# Designing a minibinder for YbeY

The target is the rRNA maturation RNase YbeY from the Patescibacteria group.

Target sequence: MAQINIPIFVESRYKVNRKKIKNAVEEVLVSQGVNSPSEVSIAIVGDRKMRSLSKKYKGEDKTRNVLSFSQTEGESIDNPEQILRLGDIVISYPVVIKEAARDEVLVDDKVNELVQHGLFHLLGVHHE

Starting minibinder: QLEEKLKSFAEKIKNIRSDTPAMIDVLIEFFARSNNGIIPKEAVEIMAENVGLSVSTVEKILRDDVDFDPERNVYILKQ

All structures and binding outcomes here are computed predictions, not laboratory measurements.

## Helix 2 and the loop leading into it

What happens when F30Y+R33Y puts two tyrosines on the binder's helix 2?

Prediction: The variant is expected to be a much weaker binder than the starting design, which remains the running best. F30 originally rests against the target's F9, V10, E11 and V45, and R33 forms a salt bridge with its E11. The variant cannot be placed reliably. A hydroxyl in a largely nonpolar patch or the missing charge could be responsible.

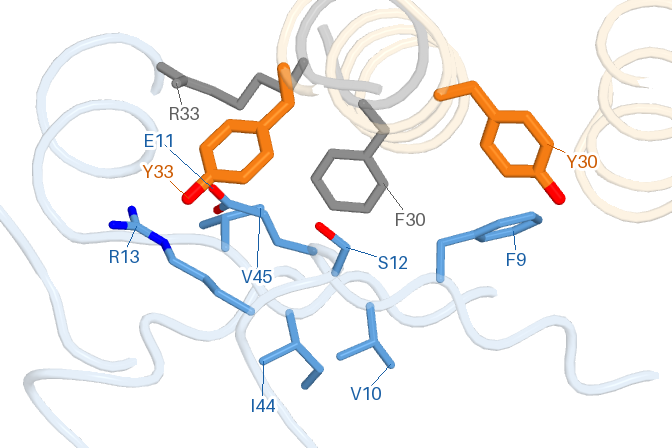
F30Y+R33Y overlaid on the starting pose near the target's F9, V10, E11 and V45, with old side chains gray, new ones orange and target residues blue. Each close-up shows one of several predicted models, with close polar atoms joined by dashes; some don't hold up in repeat predictions, and the text doesn't count them.

What does R17G do in the binder's loop?

Prediction: The effect is strongly negative. R17 lies against the target's R85, despite their like charges, and its backbone hydrogen-bonds to the target's E39. With glycine, no dependable binding arrangement emerges, perhaps because the loop becomes too flexible.

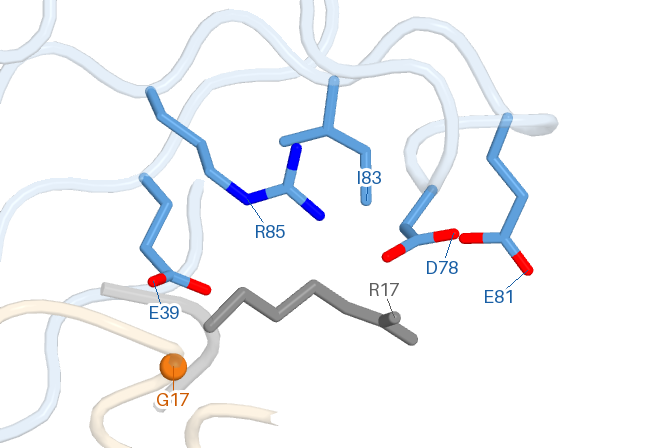
R17G overlaid on the starting pose near the target's E39 and R85.

How does D19V, further along the loop, fare?

Prediction: This is expected to be a stronger binder, and it becomes the running best. D19 only grazes the target's Q71, and valine just brushes Q71 and I77. The neighboring binder residue T20, however, gains packing against the target's F69 and D88, so the benefit may come from a better-seated loop.

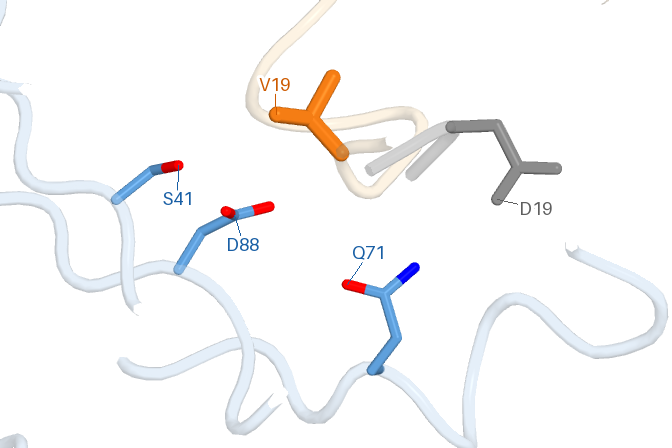
D19V with the target's S41, Q71 and D88.

What about M23I+E29Y, both on helix 2?

Prediction: Binding is expected to stay about the same, so the running best stands. M23 touches the target's S41, A43 and D88, while the shorter isoleucine reaches only D88. Y29 still leans on the target's K49 but lacks the salt bridge that E29 makes. The binder's R33 pairs with the target's E11 again, possibly offsetting these losses.

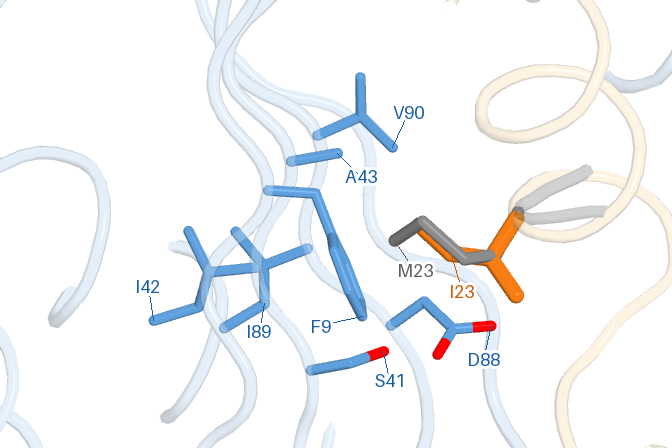
M23I with the target's S41, A43 and D88.

Where does R17S+F30M, changing both loop and helix, lead?

Prediction: The effect is positive, and both mutations join D19V in the running best. By now R17 forms a salt bridge with the target's E81 and lies against I83 and the like-charged R85. Serine instead hydrogen-bonds to the target's E39 through backbone and side chain, and the backbone of binder S18 gains a bond to R85. M30 keeps F30's contacts with the target's F9, V10 and E11, but not V45. Relief of charge repulsion is a plausible cause, though neither mutation is tried alone.

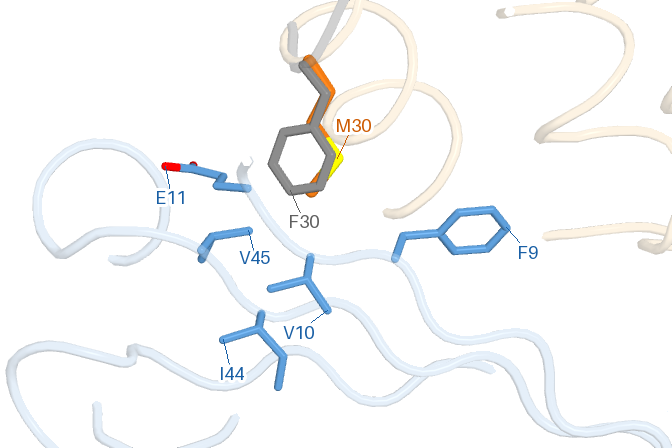
F30M with the target's F9, V10, E11 and V45.

## The target's lysines and the binder's loop

What follows when D25E lengthens an acidic side chain on helix 2?

Prediction: Little change is expected, and D25 stays. Either acid forms salt bridges with the target's K49 and K56 and hydrogen-bonds to its Y57. Glutamate packs against K56 and Y57 instead of L53, while binder P21 loses its bond to Y57 and binder D65 its bridge to K56. Keeping the charge seems to matter more than the length.

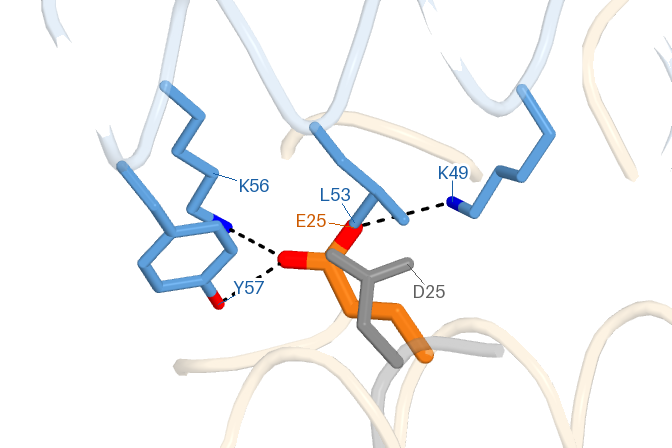
D25E with the target's K49, L53, K56 and Y57.

How does the binder respond to S18P+E49K?

Prediction: The effect is roughly neutral, and neither mutation is kept. In the loop, proline trades S18's backbone hydrogen bond to the target's R85 for one to Q71. Binder position 49, on helix 3, makes no lasting contact with either charge, which may explain why the reversal is tolerated.

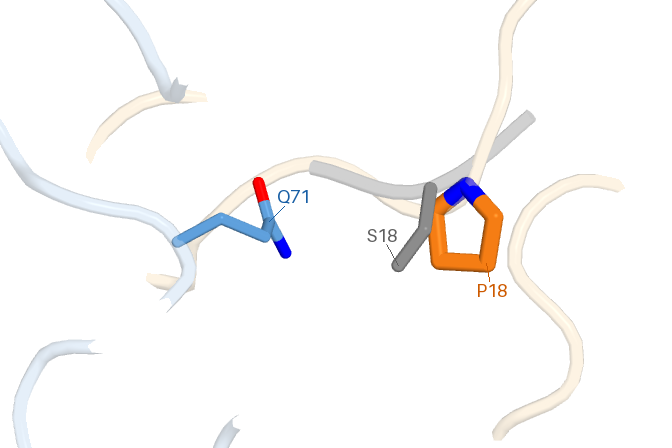
S18P with the target's Q71.

What comes of I16L, a change of branching in the loop?

Prediction: The variant is expected to bind about as well as the running best, which keeps I16. Both side chains cover the target's P7 and F9, suggesting that this nonpolar spot accepts either shape.

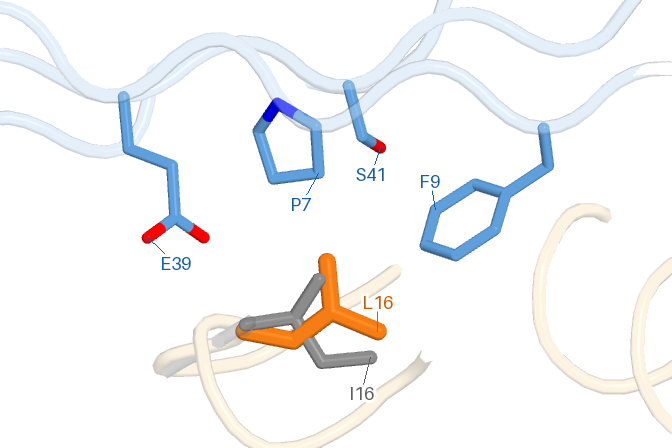
I16L with the target's P7 and F9.

And T20F, just before helix 2?

Prediction: A much weaker binder is expected, and the mutation is dropped. T20 sits against the target's F69, Q71 and D88, hydrogen-bonding to D88 through backbone and side chain. Phenylalanine touches F69, S70 and Q71 but loses D88 altogether, and binder S18 loses its bond to R85. The ring apparently cannot replace this small polar anchor.

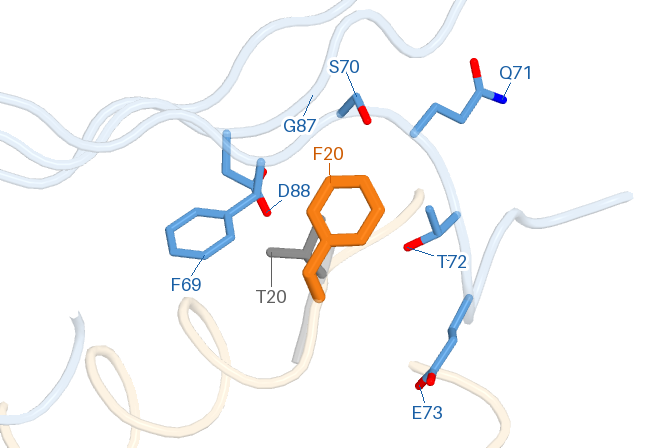
T20F with the target's F69, S70, Q71 and D88.

## The binding face of helix 2

What does P21M do at the start of the helix?

Prediction: The effect is negative, so P21 stays. Proline packs against the target's Y57 and accepts a backbone hydrogen bond from it. Methionine keeps only the packing. Proline's rigidity may help hold the first turn in position.

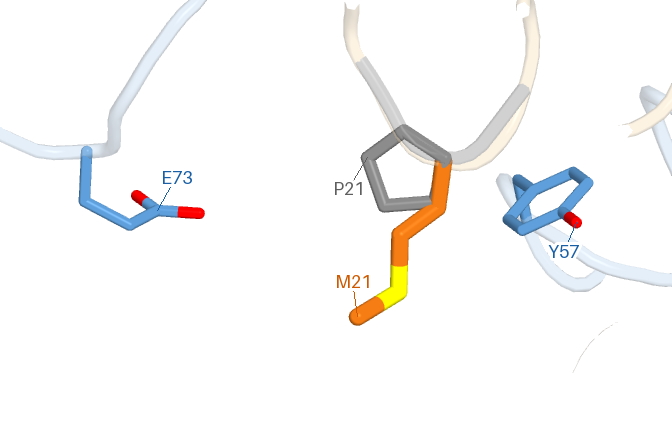
P21M with the target's Y57.

How does V26W play out in the middle of the helix?

Prediction: This variant is expected to be a far weaker binder and is set aside. V26 nestles against the target's L53, whereas the tryptophan variant yields no trustworthy model of the complex. The large ring probably exceeds the space available.

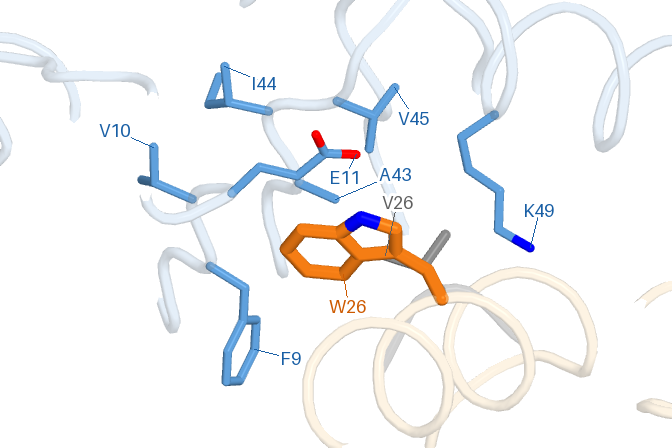
V26W with the target's F9, A43, V45 and K49.

What happens with M23Y, facing the target's strands?

Prediction: The effect is sharply negative, and M23 remains. Tyrosine keeps methionine's contacts with the target's S41, A43 and D88, adding packing and a hydrogen bond to the backbone of I42. Binder S18 loses its bond to R85, but the contacts hardly explain so large a drop. Since isoleucine is tolerated alongside E29Y, the rigid ring may simply be too bulky.

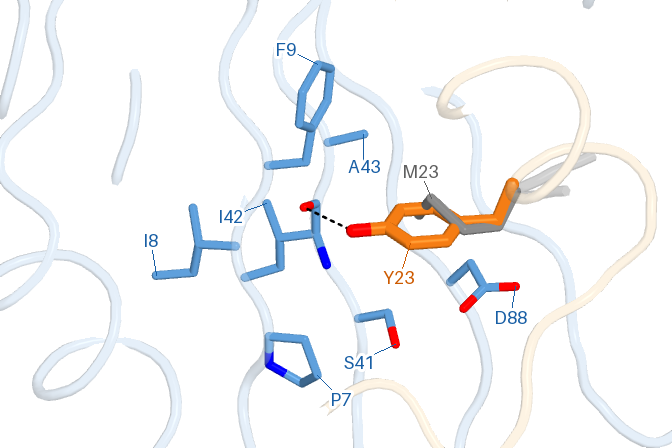
M23Y with the target's S41, I42, A43 and D88.

## The flanks of the interface

What if D25E returns with a change on helix 1, as K12E+D25E?

Prediction: No real change is expected, and the running best stands. Binder residue 12 touches the target's F9 as either lysine or glutamate, and E25 makes the same contacts as before. With D25E neutral by itself, the charge at position 12 appears to matter little.

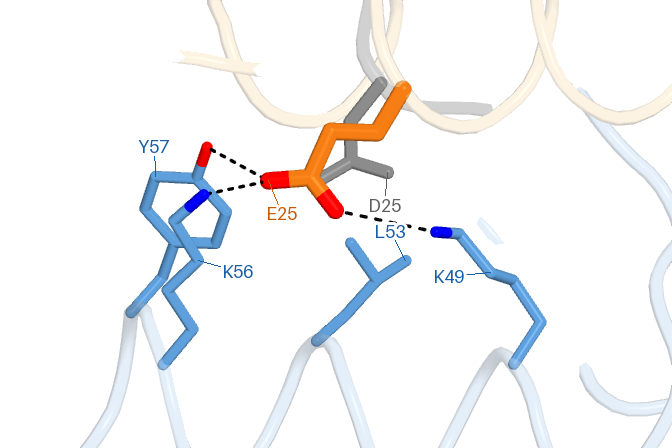
D25E with the target's K49, L53, K56 and Y57.

What do two hydrophobic residues, N15L+S18F, do in the loop?

Prediction: The pair is expected to make a weaker binder and is not kept. L15 retains N15's backbone bond to the target's N5 and adds packing on P7. F18 spreads over the target's Q71, R85 and G87, and its backbone bonds to E39 instead of R85. The bond to R85 is also absent from the neutral S18P variant, so its loss is an unlikely explanation. Bulk may disturb the loop, but the contacts do not identify which mutation is responsible.

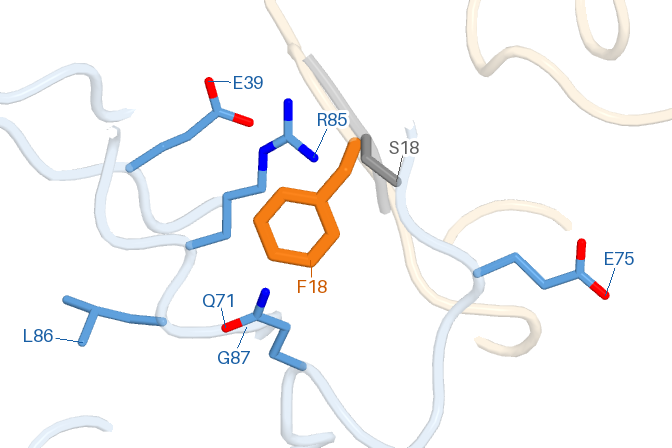
S18F with the target's E39, Q71, R85 and G87.

## Around the target's aromatic residues and E39

What is the effect of adding a hydroxyl to helix 2 with A22S?

Prediction: It is strongly negative, so A22 stays. Both alanine and serine sit against the target's Y57 and F69, so the contacts alone do not explain the result. Burying a hydroxyl beside two aromatic rings without a hydrogen-bond partner is a likely cost.

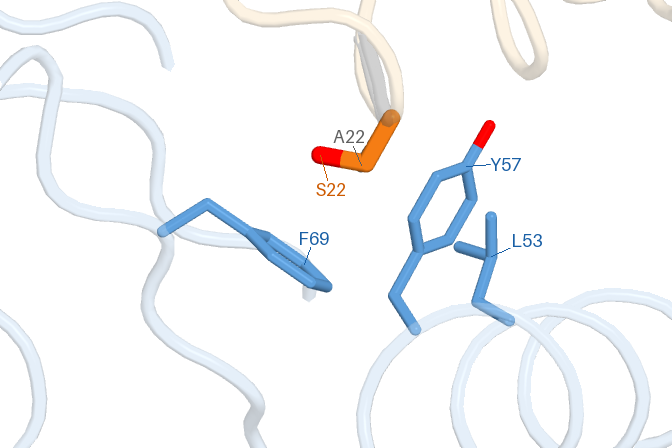
A22S with the target's Y57 and F69.

How does M30L compare with the running best?

Prediction: Leucine is expected to give a weaker binder, and M30 is retained. Methionine reaches the target's F9, V10 and E11, while leucine misses V10. A flexible, unbranched chain may follow this surface better.

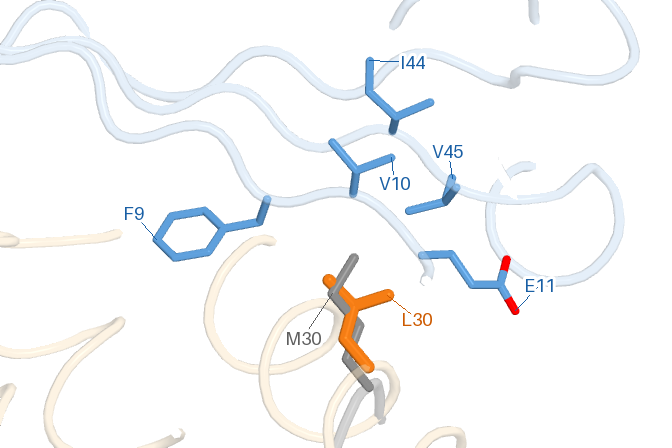
M30L with the target's F9, V10 and E11.

What follows from A22Q+E29A on helix 2?

Prediction: The effect is heavily negative, and both are dropped. Q22 still meets the target's Y57 and F69, but binder T20 loses its packing on F69 and backbone bond to D88, and binder P21 its bond to Y57. A29 gives up E29's salt bridge and most of its contact with the target's K49. The earlier results with A22S and the E29Y variant point toward position 22, although this trial cannot separate the two.

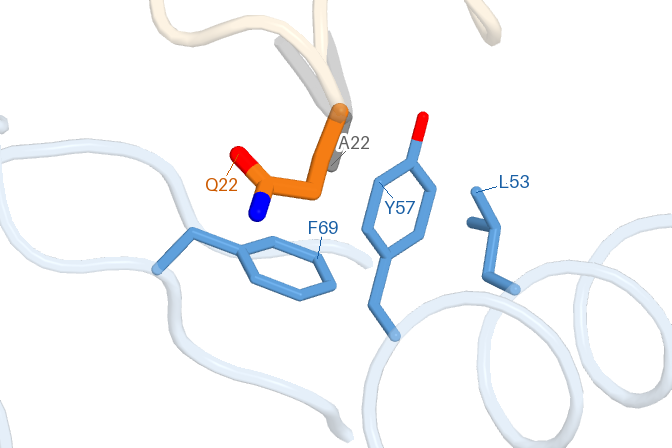
A22Q with the target's Y57 and F69.

What about S17K+D65G, in the loop and helix 4?

Prediction: A weaker binder is expected, leaving the running best unchanged. K17 only skims the target's E39, losing the hydrogen bonds that serine makes, and G65 cannot form D65's salt bridge with the target's K56. Either loss could contribute, as could restoring a positive charge near the target's R85.

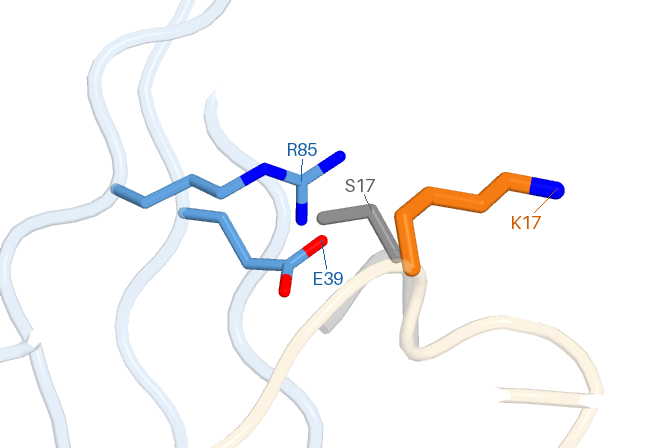
S17K with the target's E39 and R85.

What happens when L27K places a charge on helix 2?

Prediction: The variant is expected to be a much weaker binder, so L27 stays. Lysine touches the target's F9, as leucine does, but three other binder residues lose contacts: N15 with the target's N5, I16 with P7, and M23 with S41. A charge in this hydrophobic cluster probably unsettles its neighbors.

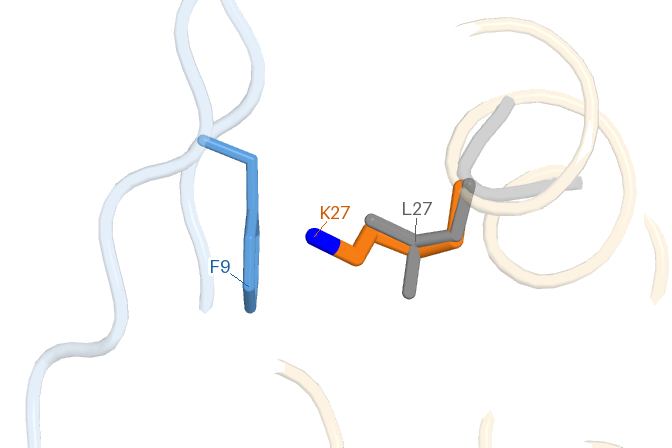
L27K with the target's F9.

## What YbeY wants from a binder

The best design overall carries R17S+D19V+F30M and is expected to be a much stronger binder than the starting design.

Final sequence: QLEEKLKSFAEKIKNISSVTPAMIDVLIEMFARSNNGIIPKEAVEIMAENVGLSVSTVEKILRDDVDFDPERNVYILKQ

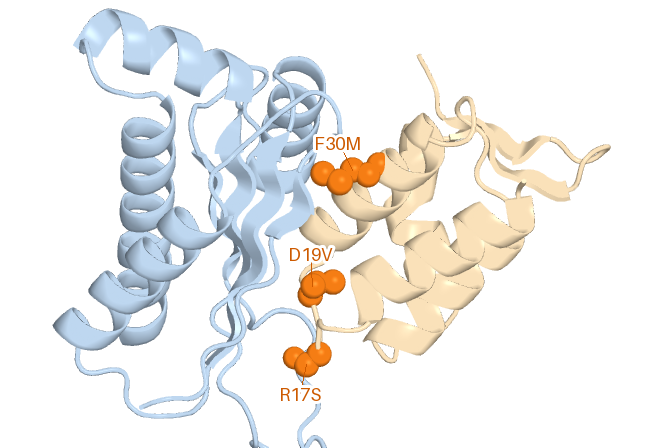
The final complex, with the target pale blue, the binder pale orange and the side chains that differ from the start as orange spheres.

The predictions favor a closely fitting, largely nonpolar face on helix 2. That means proline at 21 and alanine at 22 against the target's Y57, with A22 also meeting F69, and a compact V26 against the target's L53. Aliphatic residues at 16, 23 and 27 and methionine at 30 cover the target's surface around P7, F9 and A43.

Around this face, they favor serine at 17 beside the target's E39, valine at 19, and threonine at 20 bonded to the target's D88. Either acid serves at 25, between the target's K49 and K56. Binder positions 12 and 49 appear tolerant of charge reversal.

The modelled results argue against aromatic rings at 20, 23 and 26, polar side chains at 22, lysine at 27 and glycine at 17. On this target, they favor a good fit over added bulk, even when the larger side chain makes new contacts.